Side-chain preferences of a minibinder against a HigB family toxin

The target is a HigB family toxin from a type II toxin-antitoxin system of Cyanophyceae, possibly a single domain of the protein. The binder is a helical chain of 85 residues.

Target sequence: MELIGQYQLRKDAAKYGDTHRTIEAWMRVVEEAEWSNITQVRKTYPSADYVKGRTVFNIKGNSYRLITVIDYSLQIIVYETFLTHAEYDKYQF

Starting binder: MSEKNRELFREFIDKAMEKANRVSEEQLKDYRKIVKFVLEFFFEHPDLDYDALEALVELFDEILETGDYENALDKLEEKIEEILQ

The predicted pose of the binder on its target:
């Protein structure tokens, strides 16, 4: 799929110091993937969640949430925001 | 990106993805190009004035109403030249 917002994701995740390798691995998986639905996403990322039109990935276990929007017909994934667990608890979709 | 600009960005994403479900296979390639163009502009100019970003989204809405995606990229490019001058 095509990832939109890579530069901003790298910039936002870099604030936390321990995310670089995990984020780069996630980007590679996404760019190589041809997911058609959330079930296929969950084969790769079993903890991925769908909430009000957003697909949420866990990064570094439960430490961070990566908020995205996926369109399967367009084969694009859009970076929206990168949150700590505490920020996610307060996040309004 | 400001809270207003972020809200506009999320609203654009929702609108664009909802419409994607109703775009014909024949137009999907052109539709994808205009959606990508607007999303990339938001990422390149996250702190641009809200009214300027809103004007771009309004042009996108007009394009959705006409369904003329083939010529839409030129119109969007002209709009951003106006915005950025």
């Amino acid at each position: 799929m095509e990832l939109i917002g890579q530069y901003q994701l790298r910039k936002d995740a870099a604030k936390y110091g321990d995310t670089h390798r995990t984020i780069e691995a996630w980007m590679r998986v996404v760019e190589e993937a041809e997911w058609s639905n959330i079930t296929q996403v969950r084969k790769t990322y079993p903890s991925a969640d769908y909430v009000k039109g957003r697909t949420v990935f866990n990064i570094k276990g439960n430490s961070y949430r990566l908020i995205t929007v996926i369109d399967y017909s367009l084969q694009i994934i859009v970076y929206e925001t990168f949150l700590t667990h505490a920020e996610y608890d307060k996040y309004q979709f | 990106m400001s809270e207003k600009n972020r809200e506009l960005f999320r609203e654009f994403i929702d609108k664009a993805m909802e419409k994607a479900n109703r775009v014909s296979e024949e137009q999907l390639k052109d539709y994808r190009k205009i959606v990508k163009f607007v999303l990339e502009f938001f990422f390149e100019h996250p702190d641009l004035d809200y009214d300027a970003l809103e004007a771009l989204v309004e042009l996108f809405d007009e394009i959705l109403e006409t369904g003329d995606y083939e010529n839409a990229l030129d119109k969007l490019e002209e709009k951003i030249e106006e915005i950025l001058q």

The site is mostly β-strand. It includes the target's hydrophobic Ile4, Val69, Ile76 and Val78, the loop residue Leu74, and the charged Glu2, Arg54, Asp71 and Glu80. The binder meets it with helices 1 and 2. Nothing here is measured in the laboratory: all structures and binding outcomes are computed. Every mutation is in the binder, and each design is compared with the parent, the best design so far.

1. Ala20Ser/Arg32Lys alters two residues lying against target Leu74; Arg32 also hydrogen-bonds to its backbone and forms a salt bridge with target Glu2. The pair is predicted to be beneficial and becomes the parent. Lys32 preserves arginine's interactions, Ser20 adds a hydrogen bond to target Asp71, and binder Val35 reaches target Leu74. The new bond may explain the gain, though neither mutation is tested alone.

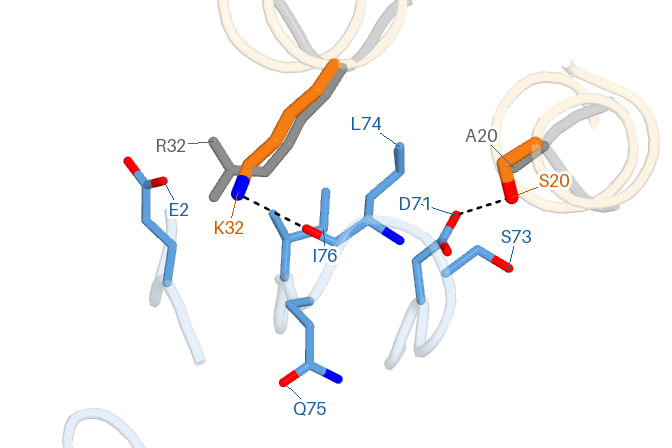
Arg32Lys and Ala20Ser near target Glu2, Asp71 and Leu74, with old side chains gray, new ones orange and target residues blue. In every panel, a dashed line is a polar contact in that particular model; the text goes by what most predictions agree on, which may be fewer bonds.

2. In Phe43Leu/Lys75Glu, the replaced ring spans target Ile4, Gly5, Gln8, Val78 and Tyr79, while Lys75 has no lasting contact. The modelled interaction gets weaker. Leu43 reaches only target Ile4, and Glu75 stays off the interface, suggesting that leucine is too small to cover this patch.

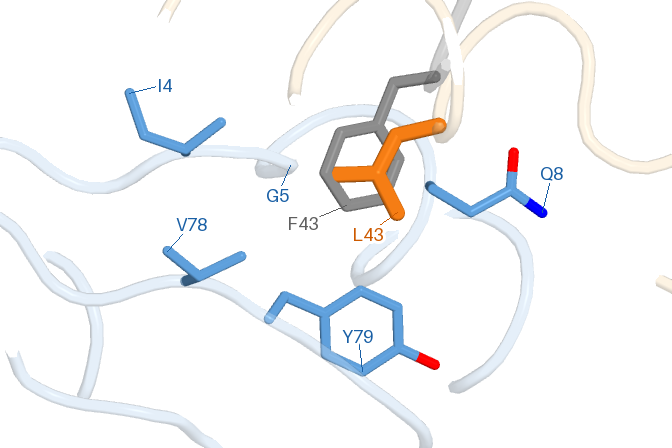
Phe43Leu beside target Ile4, Gln8, Val78 and Tyr79.

3. Ala16Leu/Lys32Leu replaces an alanine grazing target Asp71 and the lysine bonded to target Glu2 and Leu74. The design underperforms badly in silico. Leu16 makes only glancing contacts. Leu32 still touches target Leu74 but can form neither the salt bridge nor the backbone hydrogen bond, a likely source of the loss.

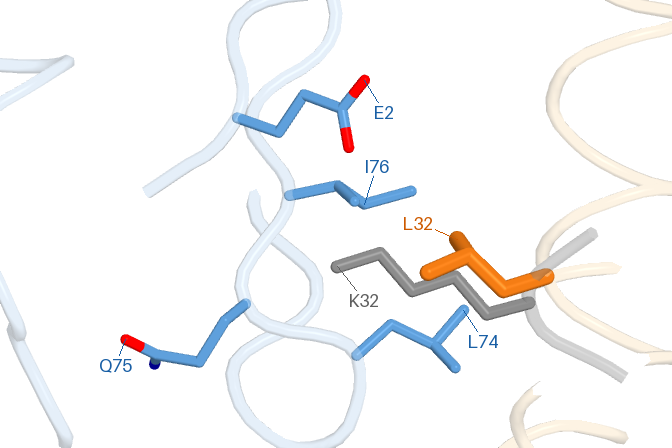
Lys32Leu beside target Glu2 and Leu74.

4. Arg10Met/Val35Ala changes an arginine that lies against target Glu80, near the like-charged target Arg54, and a valine touching target Leu74. The predicted effect is deleterious. Met10 contacts both charged residues, but Ala35 falls short of the leucine. Lost hydrophobic cover or the missing positive charge may outweigh any relief of repulsion.

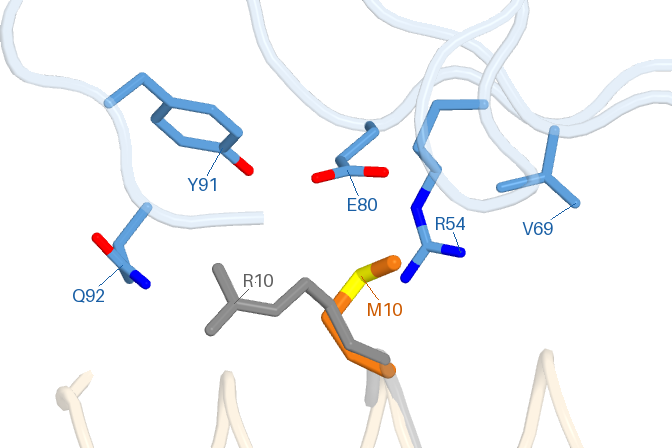
Arg10Met beside target Arg54 and Glu80.

5. Tyr31Glu/Leu39Met exchanges a ring resting on target Leu74 and a leucine against target Ile4 and Val78. The modelled interaction gets much weaker. Met39 keeps the same partners, whereas Glu31 loses contact. A carboxylate is probably a poor substitute for an aromatic face, although methionine may also fit less well.

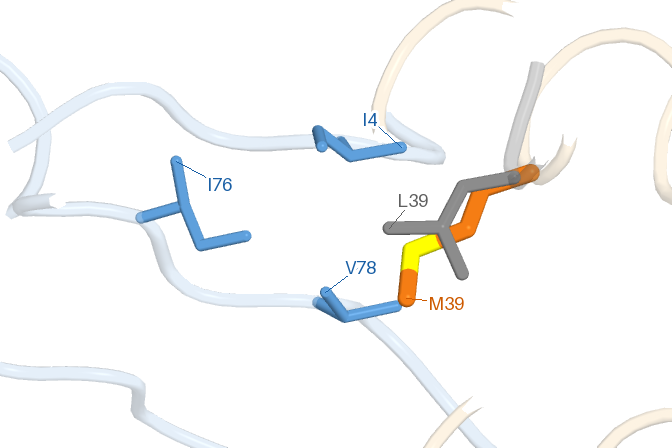
Leu39Met beside target Ile4, Ile76 and Val78.

6. Asp14Ser/Ala16Phe/Met17Ile/Lys36Ala involves salt bridges from Asp14 to target Arg54 and from Lys36 to target Glu2. Ala16 skims target Asp71, Met17 touches it and target Ile76, and Lys36 also meets target Ile4. The combination is predicted to be strongly deleterious. Phe16 settles against target Asp71, Leu74 and Ile76, and Ile17 against target Val69 and Asp71, but this packing apparently cannot offset the lost salt bridges.

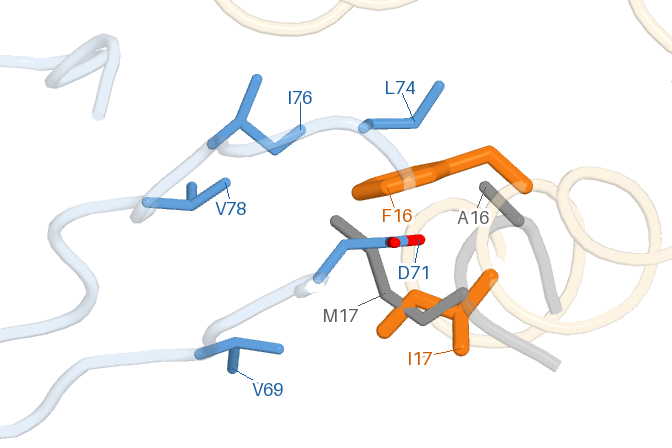
Met17Ile and Ala16Phe near target Val69, Asp71, Leu74 and Ile76.

7. In Phe9Met/Met17Val/Tyr31Phe/Lys32Glu, Phe9 brushes target Val78 and Tyr79, Met17 meets target Asp71 and Ile76, and Tyr31 and Lys32 flank target Leu74. In silico, the design falls far below the parent. Met9 remains marginal, Val17 keeps target Asp71, and Phe31 keeps the leucine. Glu32 loses the backbone bond and faces target Glu2 with a like charge, the most plausible cause.

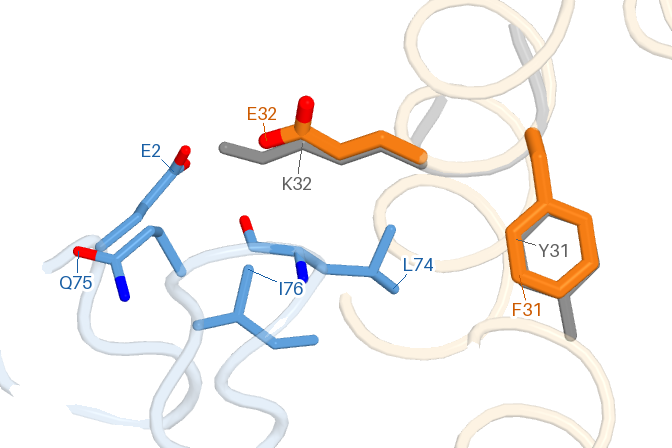
Lys32Glu and Tyr31Phe near target Glu2 and Leu74.

8. Arg10His/Ser20Pro/Lys32Arg/Phe43His alters the residues facing target Glu80, Asp71, Glu2 and Ile4, respectively. A large weakening is predicted. His10 hydrogen-bonds to target Arg54 and Glu80, and His43 to the target Tyr79 backbone, but His43 leaves target Ile4 and Val78. Arg32 lacks the salt bridge here, and Pro20 loses its contacts and may distort helix 1. The new hydrogen bonds seem insufficient compensation.

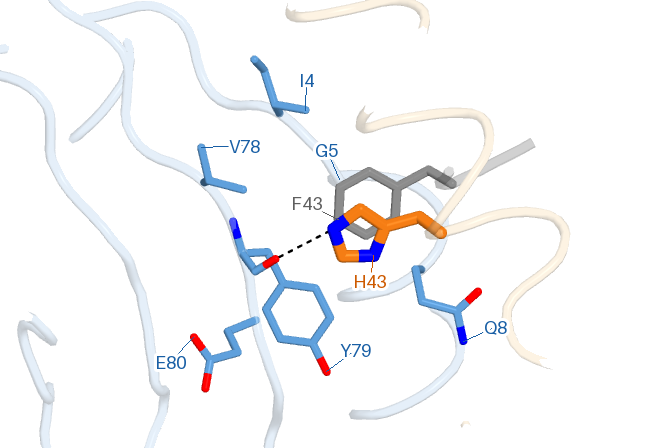
Phe43His beside target Ile4, Gln8, Val78 and Tyr79.

9. Asp14Ile/Ala16Tyr/Met17His/Leu39Tyr replaces the partner of target Arg54, two residues near target Asp71, and the leucine against target Ile4 and Val78. The design greatly underperforms in silico. No reliable bound arrangement emerges, so crowding by the rings and loss of the salt bridge remain conjectures.

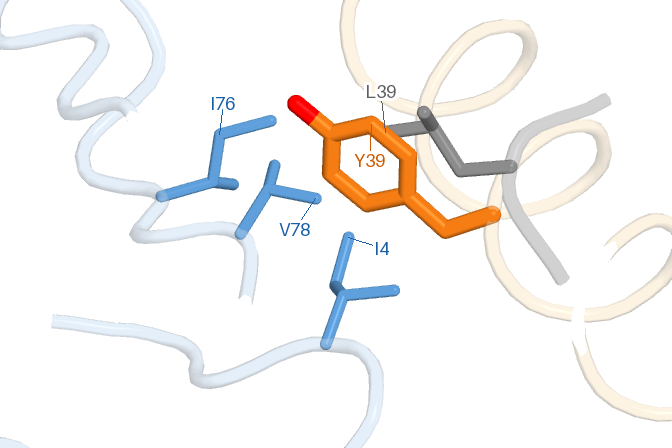
Leu39Tyr laid onto the parent's pose, near target Ile4, Ile76 and Val78.

10. In Arg6Ile/Asp14Asn/Ala16Pro/Lys32Arg, Arg6 and Ala16 only graze target Thr81 and Asp71, while Asp14 and Lys32 pair with target Arg54 and Glu2. The set is predicted to be deleterious. Arg32 retains lysine's interactions, Ile6 makes no lasting contact, and Asn14 offers target Arg54 only a neutral hydrogen bond. Binder Met17 leaves target Asp71 and Ile76, perhaps because Pro16 disturbs the helix.

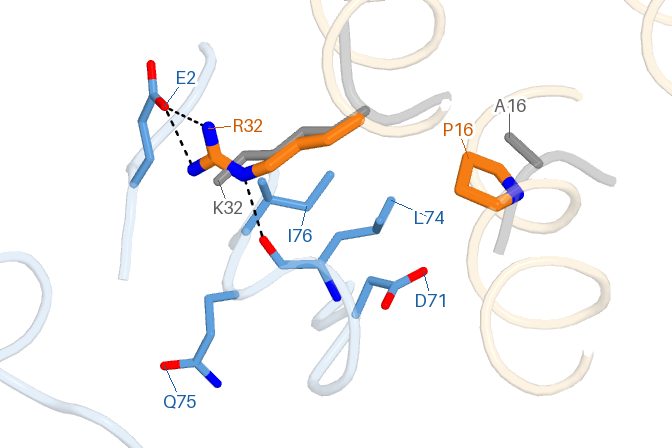
Lys32Arg and Ala16Pro near target Glu2, Asp71 and Leu74.

11. Lys36His/Leu39Met changes two neighbours of target Ile4, which also contact target Glu2 and Val78, respectively. The modelled interaction weakens sharply. Met39 retains its partners, but His36 trades the salt bridge for a hydrogen bond. Target Glu2 probably prefers a full positive charge, though Met39, present in design 5 too, may share responsibility.

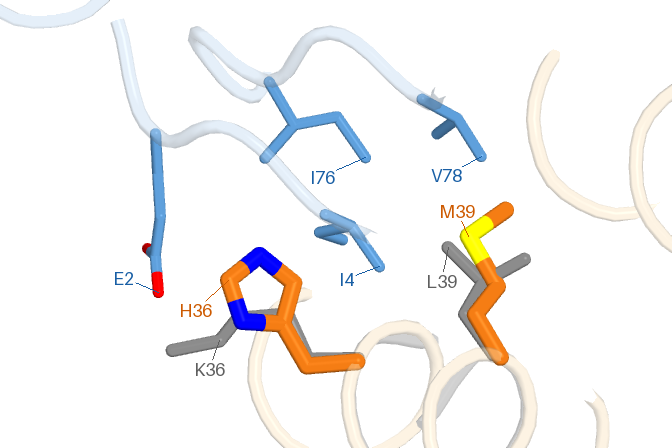
Lys36His and Leu39Met near target Glu2, Ile4 and Val78.

12. In Arg6Phe/Met17Val/Val38Ile/Glu40Asn, Arg6 skims target Thr81, Met17 touches target Asp71 and Ile76, Val38 has no lasting contact, and Glu40 sits near the like-charged target Glu2. This design outperforms the parent in silico and replaces it. Phe6 lies against target Glu80, Thr81 and Tyr91, and Asn40 removes the repulsion; either could account for the gain. Val17 keeps only target Asp71, Ile38 stays off the interface, and binder Ile13 gains target Val78.

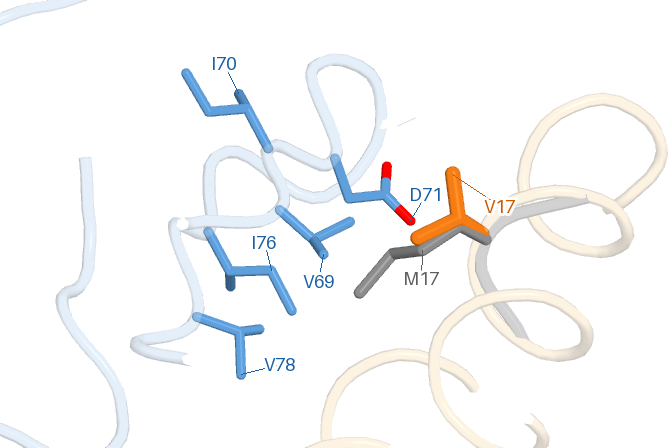
Met17Val near target Val69, Asp71 and Ile76.

13. Ile13Thr/Lys33Glu/Glu44Asp/Thr66Ser changes an isoleucine against target Val69 and Val78, along with three residues off the interface. The predicted effect is neutral, and the parent stays. Thr13 keeps both valines, suggesting that a smaller β-branched side chain can serve here.

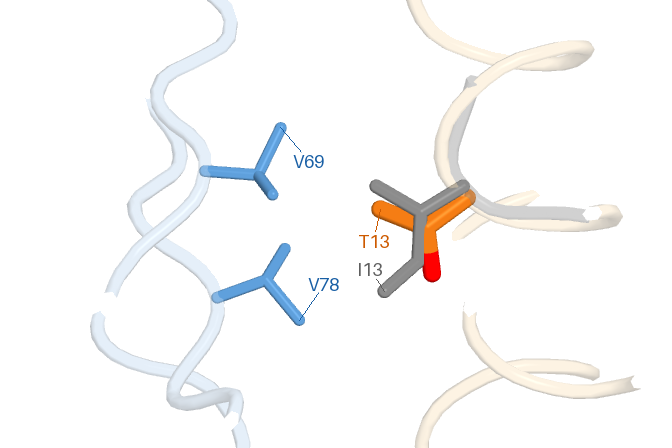
Ile13Thr beside target Val69 and Val78.

14. In Ala16Lys/Leu28Tyr/Lys36His/Asn40Leu, Ala16 and Asn40 brush target Asp71 and Ile4, Leu28 touches target Leu74, and Lys36 pairs with target Glu2. The mutations are predicted to be highly deleterious. The binder cannot be placed with confidence, so contacts offer no explanation, although Lys36His also appears in design 11.

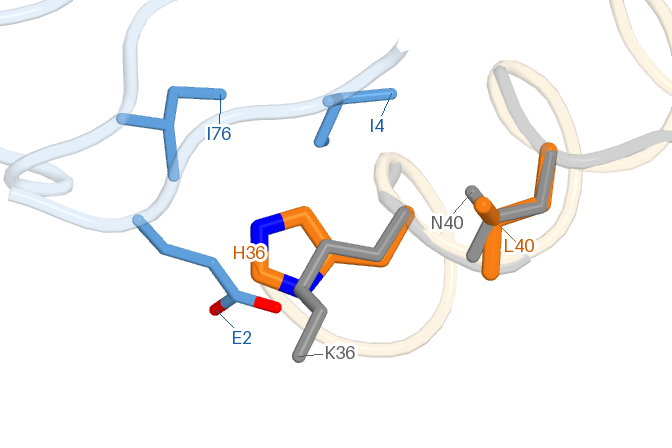
Lys36His and Asn40Leu near target Glu2, Ile4 and Ile76.

15. Phe6Tyr/Leu28Phe enlarges the ring against target Glu80, Thr81 and Tyr91 and the leucine against target Leu74. The design underperforms in silico. Tyr6 hydrogen-bonds to target Tyr91 but leaves target Thr81, Phe28 adds target Ser73, and binder Ile13 loses target Val78. The added bulk may shift helix 1, but the contacts do not settle the cause.

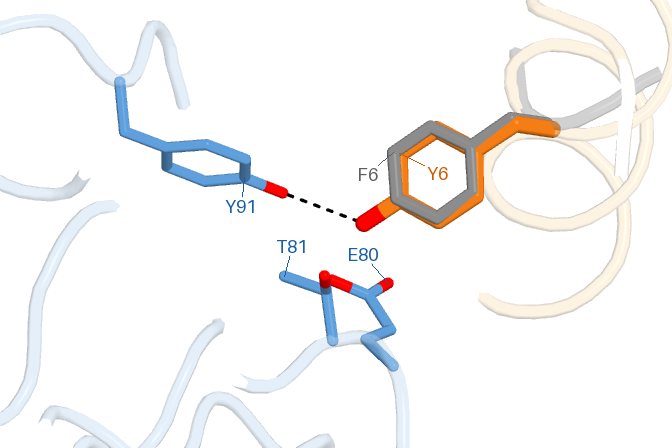
Phe6Tyr beside target Glu80, Thr81 and Tyr91.

16. Ile13Met/Asn21Leu/Lys32Asp/Lys36Glu replaces the isoleucine against target Val69 and Val78, an asparagine grazing target Ser73, and both lysines paired with target Glu2. The modelled interaction becomes far weaker, with no dependable pose. Repulsion between the new carboxylates and target Glu2 is a reasonable inference.

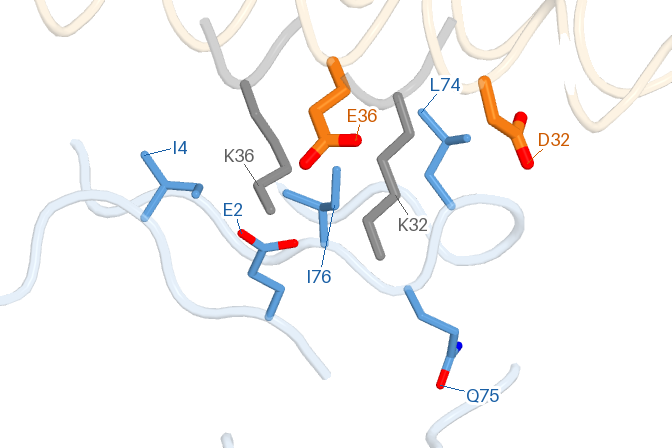
Lys32Asp and Lys36Glu near target Glu2, Ile4 and Leu74.

Design 12 is the best overall, carrying Arg6Phe/Met17Val/Ala20Ser/Arg32Lys/Val38Ile/Glu40Asn. It far outperforms the starting binder in silico, and its interface is predicted with confidence.

Final binder: MSEKNFELFREFIDKAVEKSNRVSEEQLKDYKKIVKFILNFFFEHPDLDYDALEALVELFDEILETGDYENALDKLEEKIEEILQ

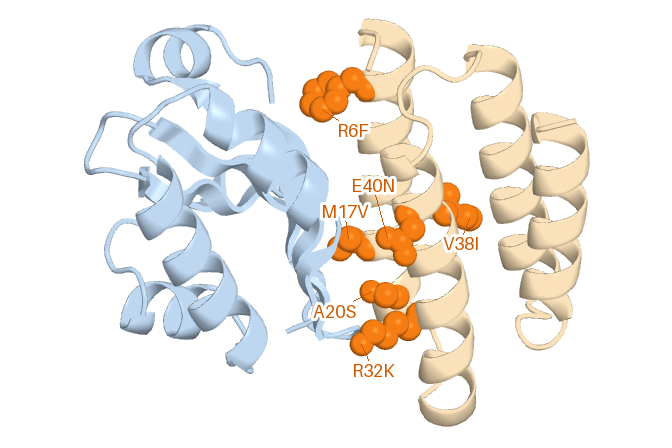
The final complex, with the target pale blue, the binder pale orange and side chains that differ from the start as orange spheres.

The predictions favor a hydrophobic helix 2 face supported by charge pairing. Binder Leu28, Tyr31 and Val35 cover target Leu74, Leu39 covers target Ile4 and Val78, and the broad ring of Phe43 extends to target Gln8 and Tyr79. Target Glu2 is best met by positive side chains at binder positions 32 and 36, with a neutral residue at 40; Lys32 also bonds to the target Leu74 backbone.

On helix 1, they favor Phe6 against target Tyr91, Arg10 paired with target Glu80, a β-branched residue at 13 over target Val69 and Val78, Asp14 opposite target Arg54, and Ser20 bonded to target Asp71. They disfavor acidic or neutral replacements for the lysines facing target Glu2, reduced hydrophobic cover at binder positions 31, 35 and 43, and proline within helix 1. Since every design combines mutations, these preferences remain inferences about individual residues.